Q: What surface of the target does this binder cover?

A: The target is a GrpB family protein from Methylococcaceae. The binder, a three-helix minibinder of 67 residues, covers a largely hydrophobic stretch of its helices and reaches onto neighboring loops and strands.

Q: The target sequence is: MDCKDYNPLAPIVAKHLAQIILSSLPDIQIMHFGSTAVEGCTGKGIIDLMVLYSNGGLENVKTKLDELGFQKQTTRDPFPETRPMRVGSFEYGGNVFQLHIHVIEKNSPEAVELIEFKNSLRADSGLRDQYVMVKKSILSQGITDPFDYCKAKEQFIKKVSHLHSAFSDTSILEKQDNQLF

The starting binder is: SRSRSRSMMRIMMRALREMIRFFSEFEESGEGLPSPEELAEFFEFLDEILSENGFSLEQFFSLFFMF

This is the structural model for those sequences.
């Protein structure tokens, strides 16, 4: 999978999707965030939207998003249904945009911190460049999904465990020091 | 607990800062990319931080790196 440059259609698609969601949920606040919301920020081209609900609105938002055709995550470690992320795709201008719709309580610490992070990326080109560099580095390592990471982690753990067994034999001196009791 | 819920994003933001720091060190040193062993060890470190607060690497990446 390739890291994609910033797609200027992403804000247009995000605004359009926000209008669709607001038509069904006129009392929520919705914000575009993540790398596609920051000019010059590269990534996989996923559009992240934050749907911010007020007191008691969680289940209504979930119902309306499901009715609009957004889907639950089918991954190994989905966000809990108390703070869900819905997924989908949208085709526009010859591009297919993957969608992450986060349902978060308005004014929660999470919502505040995500907004501040977006603002920091827009205001600080140094931070933005570091963030982009990290995303490019991760993708260039071939880490395109969590399963690939789990395989790499498992292989590393097996390797270190083998070396520790060899070091335990070489660490007999440390054991003998402990056995001086 | 409510106090741990309020600090959830602090933990996520700490993990993000550690990620940026880790990769920036390789970029600045001119060593290129971390080895698979270094990367696995670093992700284990992140996973420990996140797991103590009930979060996974998958959730972290979905939020910030969009895999």

How should I read the outcomes?

A: Every structure and binding effect here is a computed prediction, and none is an experimental finding. Each variant is compared with the parent sequence, the best binder so far.

Q: Binder Phe43 rests against target Ile143 and Tyr149. Binder Glu58 hydrogen-bonds to target Thr75 and the Asp77 backbone, near that aspartate's negative charge. With p.Phe43Tyr and p.Glu58Gln, would the complex be more or less stable?

A: Less stable, in the prediction. Tyr43 keeps the same neighbors, while Gln58 holds onto target Thr75 but loses the backbone bond. That loss may outweigh the relief of charge repulsion, though the tyrosine could also contribute.

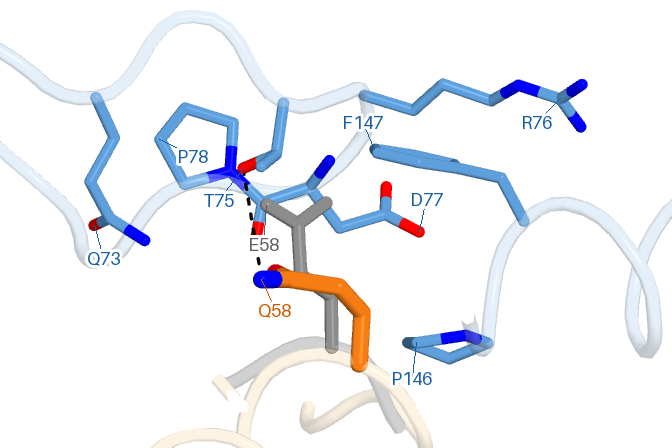
Binder p.Glu58Gln near target Thr75, Asp77 and Pro146, with the old side chain gray, the new one orange and target residues blue. Throughout, dashed lines are the polar contacts of just the one model drawn; a bond that most other predictions lack is treated as absent in the text.

Q: Next to that same Phe43, binder Glu44 leans on target Lys153. Tell me plainly whether p.Phe43Lys with p.Glu44Met helps or harms binding.

A: It harms predicted binding greatly, leaving no reliable placement for the binder. Putting a charge against target Ile143 and Tyr149 is a plausible cause, but the mutations aren't separated.

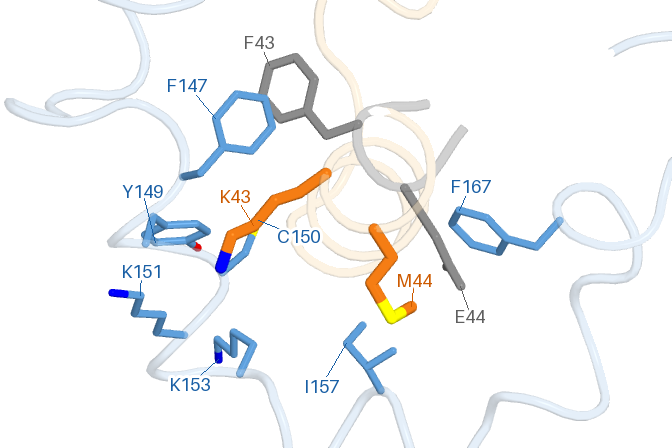
Binder p.Phe43Lys and p.Glu44Met near target Tyr149, Cys150 and Lys153.

Q: Binder Leu16 sits against target Phe117 and Tyr131, Glu37 grazes target Phe156, and Glu58 bonds to the target's Thr75 loop. So if I introduce p.Leu16Glu, p.Glu37Ile and p.Glu58Asp, does binding go down?

A: Yes, predicted binding drops sharply, and the arrangement becomes uncertain. Burying glutamate between aromatic rings is probably costly, and the shorter aspartate may not reach the loop.

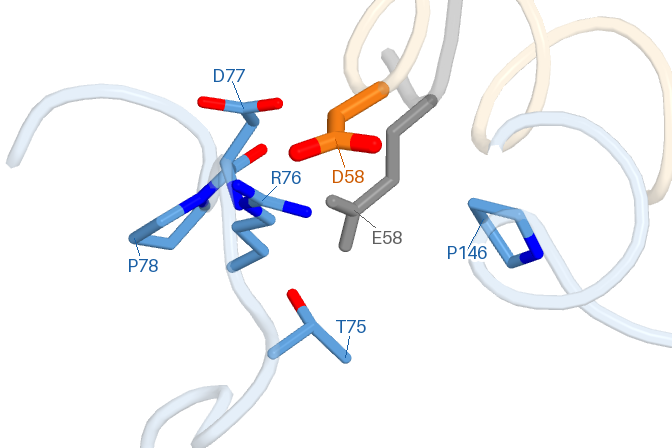
Binder p.Glu58Asp, overlaid on the parent's pose, near target Thr75 and Asp77.

Q: Binder Phe23 covers target Met133, Val134, Ser137 and Ile138. Binder Gln59 bonds to the backbone of target Pro78 and touches Phe79. Is p.Phe23Ile with p.Gln59Ile predicted to strengthen or weaken binding?

A: To weaken it severely, with no dependable complex to inspect. Isoleucine covers less surface than phenylalanine and cannot make glutamine's side-chain hydrogen bond, so either could be responsible.

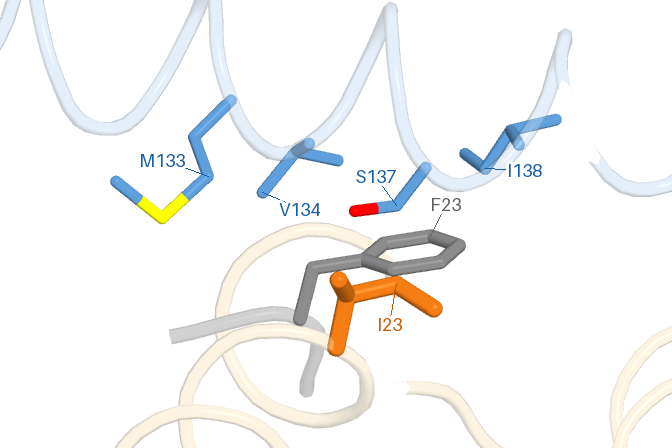
Binder p.Phe23Ile near target Met133, Val134, Ser137 and Ile138.

Q: In the binder's third helix, beyond the loop-binding Glu58, Phe65 contacts target Tyr131, Val134, Lys135 and Ile138, and Met66 contacts target Ile46. Up, down or flat: how do p.Glu58Ser, p.Phe65Tyr and p.Met66Thr affect binding?

A: Far down, by prediction, and the binder finds no convincing position. Serine may be too short for the loop hydrogen bonds, but no single mutation can be blamed.

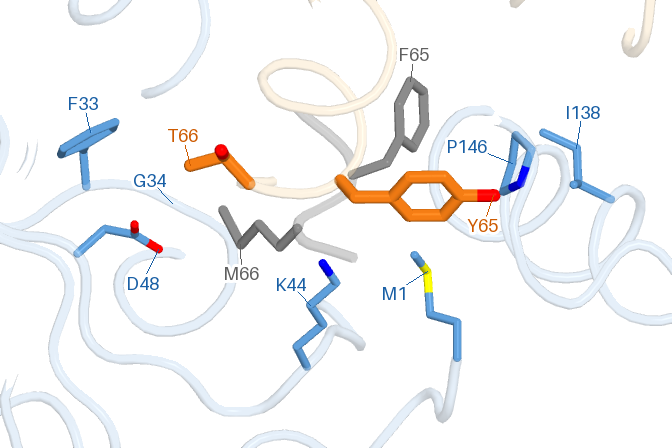
Binder p.Phe65Tyr and p.Met66Thr near target Phe33, Asp48 and Ile138.

Q: Binder Met9 lies against target Glu110, Glu113 and Leu114, and Glu44 against target Lys153. Is p.Met9Gln with p.Glu44Thr predicted to strengthen or weaken binding?

A: Neither; predicted binding stays about the same, so the starting binder remains the parent sequence. Gln9 shifts to target Pro109, Thr44 brushes target Cys150, and binder Met13 picks up target Glu113. Neither original side chain seems essential.

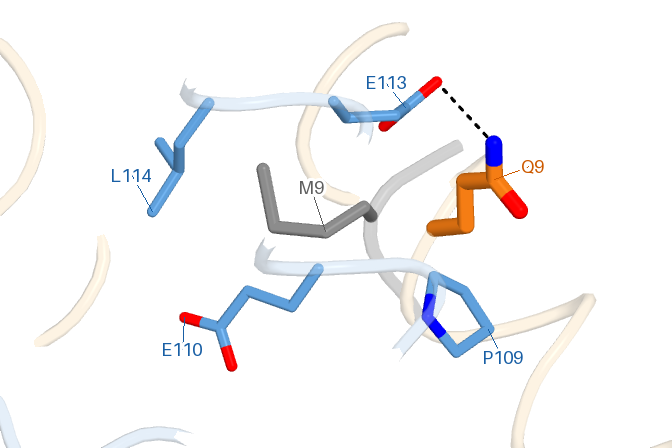
Binder p.Met9Gln near target Pro109, Glu110, Glu113 and Leu114.

Q: Leu33, in a binder loop, touches target Ser137 and Gln141, while Glu44 still meets target Lys153. Would p.Leu33Glu and p.Glu44Ser make the complex more or less stable?

A: More stable, as modelled, and this becomes the parent sequence. Glu33 keeps only target Gln141, and Ser44 skims target Cys150 and Lys153. Binder Phe43 gains target Pro146, while binder Pro34 loses its hydrogen bond to Gln141 and binder Leu39 its contact there. Polar residues may suit these edge positions, but the contacts don't clearly explain the gain.

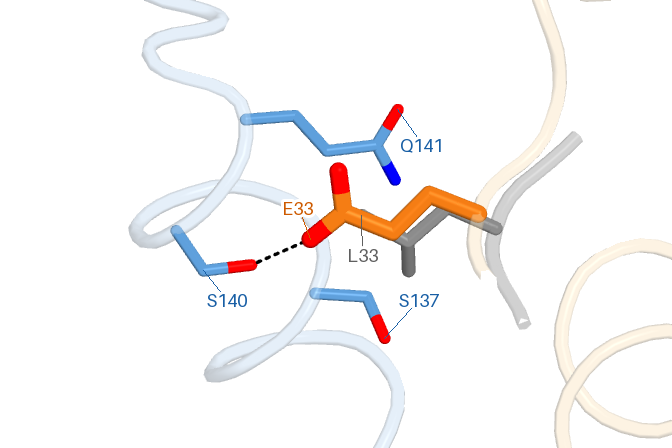
Binder p.Leu33Glu near target Ser137, Ser140 and Gln141.

Q: Binder Met8 just reaches target Arg83 and Glu110, and Ser62 rests on target Met85. Plainly, does p.Met8Leu with p.Ser62Glu help or harm?

A: It harms predicted binding. Leu8 has no lasting contact, and Glu62 only brushes target residues including Phe79, Met85 and His100. The new charge may lack a firm partner in this setting.

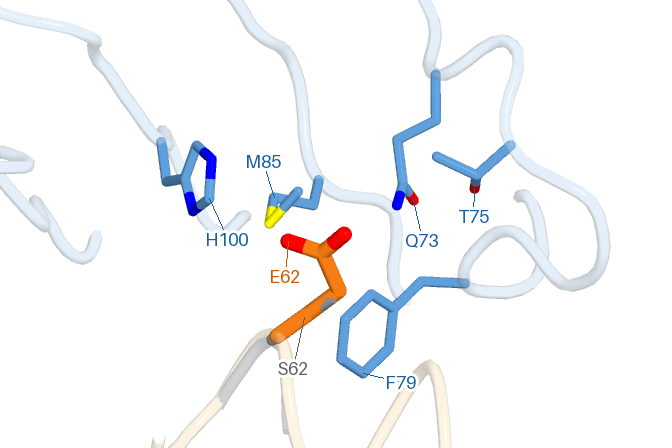
Binder p.Ser62Glu near target Phe79, Met85 and His100.

Q: Binder Leu39 nestles against target Ile143 and Tyr149, and Gln59 bonds to the target's Pro78 backbone. If I introduce p.Leu39Ile and p.Gln59Leu, does binding go down?

A: Yes, it drops steeply in the prediction, with no trustworthy pose. Both variants that replace Gln59 fare badly, suggesting its hydrogen bond matters, although each also alters a hydrophobic contact.

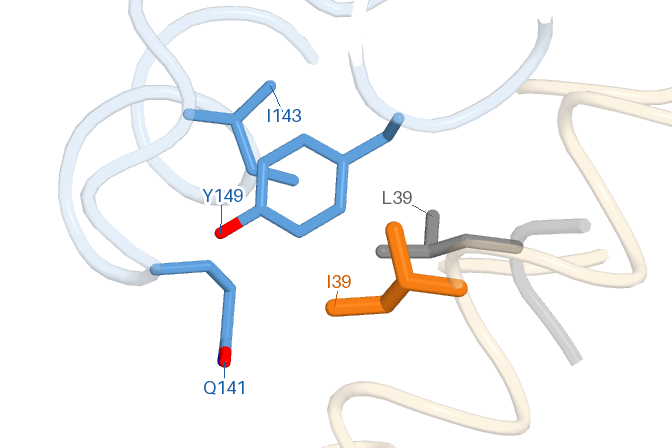
Binder p.Leu39Ile near target Gln141, Ile143 and Tyr149.

Q: Binder Met9 touches target Glu110, Glu113 and Leu114, and Phe65 touches target Tyr131, Val134, Lys135 and Ile138. Is binding better after p.Met9Lys and p.Phe65Asp, or not?

A: Better, yes, as computed, and both enter the parent sequence. Lys9 lies against target Glu113 and Glu116, and both it and binder Met8 make backbone hydrogen bonds to Glu113. Asp65 only grazes target Asp48, Tyr131 and Lys135, while binder Met19 and Phe23 lose some packing. Lysine plausibly suits the acidic patch, though the credit can't be divided.

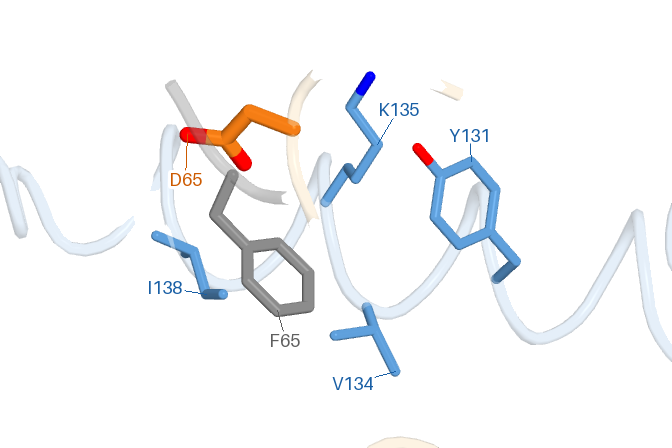
Binder p.Phe65Asp near target Tyr131, Val134, Lys135 and Ile138.

Q: Binder Asp47 contacts target Cys150, and Leu63 fits against target Phe79 and Leu114. Up, down or flat for p.Asp47Pro with p.Leu63Phe?

A: Down, by a large predicted margin, and the binder's placement is unresolved. Proline may disrupt the second helix, and phenylalanine may be too bulky for leucine's space.

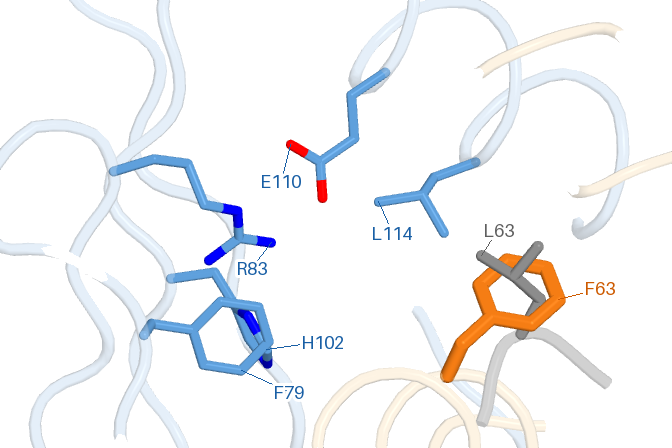
Binder p.Leu63Phe near target Phe79, His102 and Leu114.

Q: Binder Ser5 has no steady partner, and Leu63 meets target Phe79 and Leu114. Binder Phe67 now sits among target Phe33, Leu114, Phe117, Lys118, Leu121 and Tyr131. Are p.Ser5His, p.Leu63Ala and p.Phe67Arg predicted to strengthen or weaken binding?

A: To weaken it greatly, with no credible bound arrangement. Alanine probably leaves a gap, and arginine would bring charge into a mostly hydrophobic pocket.

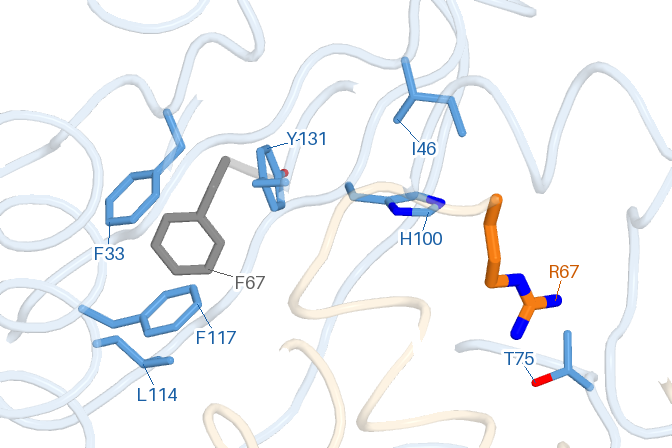
Binder p.Phe67Arg, overlaid on the parent's pose, near target Phe33, Leu114, Phe117 and Tyr131.

Q: Binder Arg17 and Phe55 make no consistent target contact, while Phe61 touches target Ile138 and Pro146. With p.Arg17Met, p.Phe55Met and p.Phe61Met, would the complex be more or less stable?

A: More stable, the prediction says, so all three join the parent sequence. Met17 brushes target Leu127, Met55 still has no steady partner, and Met61 keeps only target Pro146. Binder Phe23 regains target Met133 and Val134, while binder Ser44 loses a bond to the target's Lys151 backbone. Flexible methionines might let the helices settle better, but the contacts leave the cause unclear.

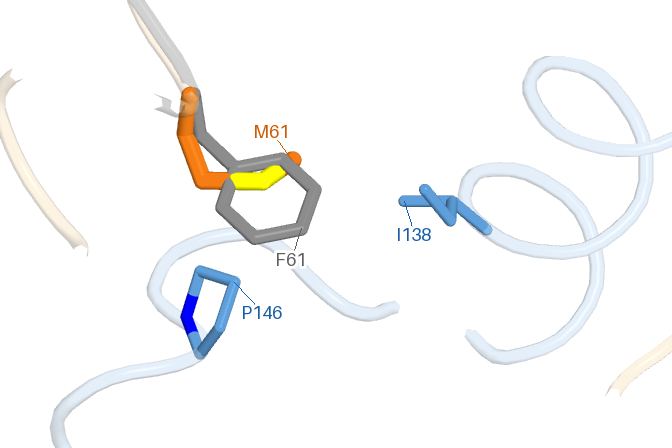
Binder p.Phe61Met near target Ile138 and Pro146.

Q: Binder Glu27 lies on target Met133, and Ser62 on target Phe79 and Met85. Tell me plainly whether p.Glu27Lys with p.Ser62Glu helps or harms.

A: Neither, really, in the prediction, so the parent sequence stands. Both positions keep their neighbors. Glu62 adds a hydrogen bond to target His100, which may explain why it is tolerated here, though the parent and accompanying mutation also differ from before.

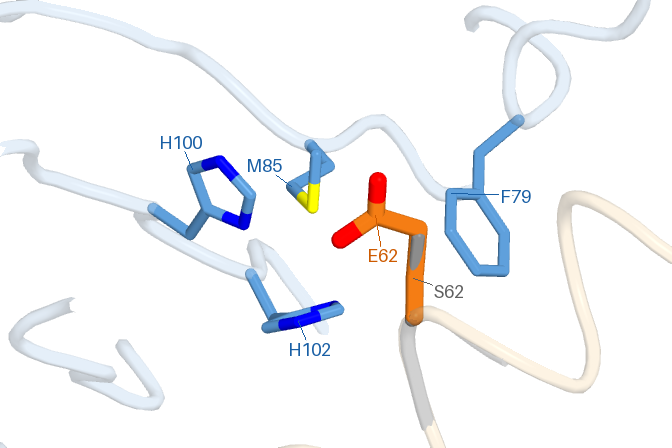
Binder p.Ser62Glu near target Phe79, Met85, His100 and His102.

Q: Binder Met8 touches target Glu110 and Leu114 and bonds through its backbone to Glu113, while Ile11 has no regular contact. If I introduce p.Met8Leu and p.Ile11Leu, does binding go down?

A: No, predicted binding holds steady, and neither mutation is kept. Leu8 preserves those contacts, and Leu11 stays off the target. A backbone bond probably doesn't need methionine in particular.

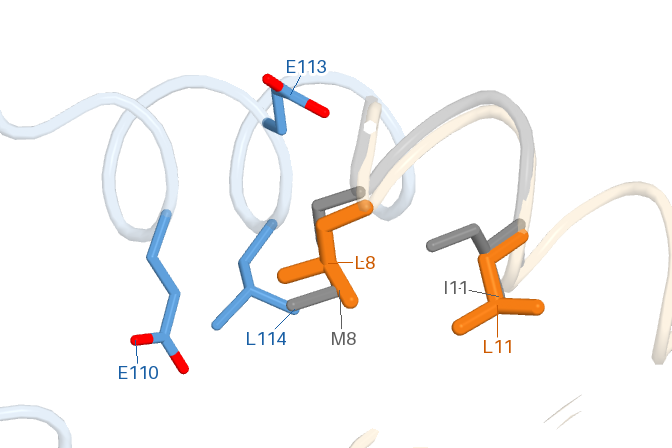
Binder p.Met8Leu and p.Ile11Leu with target Glu110, Glu113 and Leu114.

Q: Which design comes out best overall?

A: The one carrying p.Met9Lys, p.Arg17Met, p.Leu33Glu, p.Glu44Ser, p.Phe55Met, p.Phe61Met and p.Phe65Asp. It is predicted to bind far better than the starting binder, with a confidently modelled interface. Its sequence is: SRSRSRSMKRIMMRALMEMIRFFSEFEESGEGEPSPEELAEFFSFLDEILSENGMSLEQFMSLFDMF

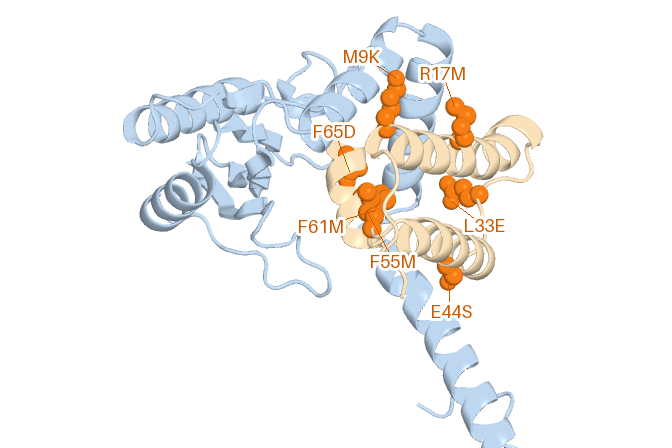
The whole final complex, with the target pale blue, the binder pale orange and side chains that differ from the start as orange spheres.

Q: What does this target want from a binder?

A: The predictions favor a fitted hydrophobic center. Binder Leu16 and Phe23 cover the target helices bearing Phe117 and Val134, binder Leu39 and Phe43 meet target Ile143 and Tyr149, and binder Leu63 and Phe67 fill the space around target Leu114.

Around that center they favor polar residues: binder Glu58 and Gln59 bonding to the target loop from Thr75 to Pro78, Lys9 beside target Glu113 and Glu116, and Glu33 and Ser44 at the edges. Binder positions 61 and 65 need not be aromatic.

Because the mutations come in groups, advice on single positions is an inference. Still, the predictions argue against charge at binder positions 16, 43 and 67, reshaping the side chains at 23, 39 and 63, placing proline within a helix, and giving up the loop hydrogen bonds at 58 and 59.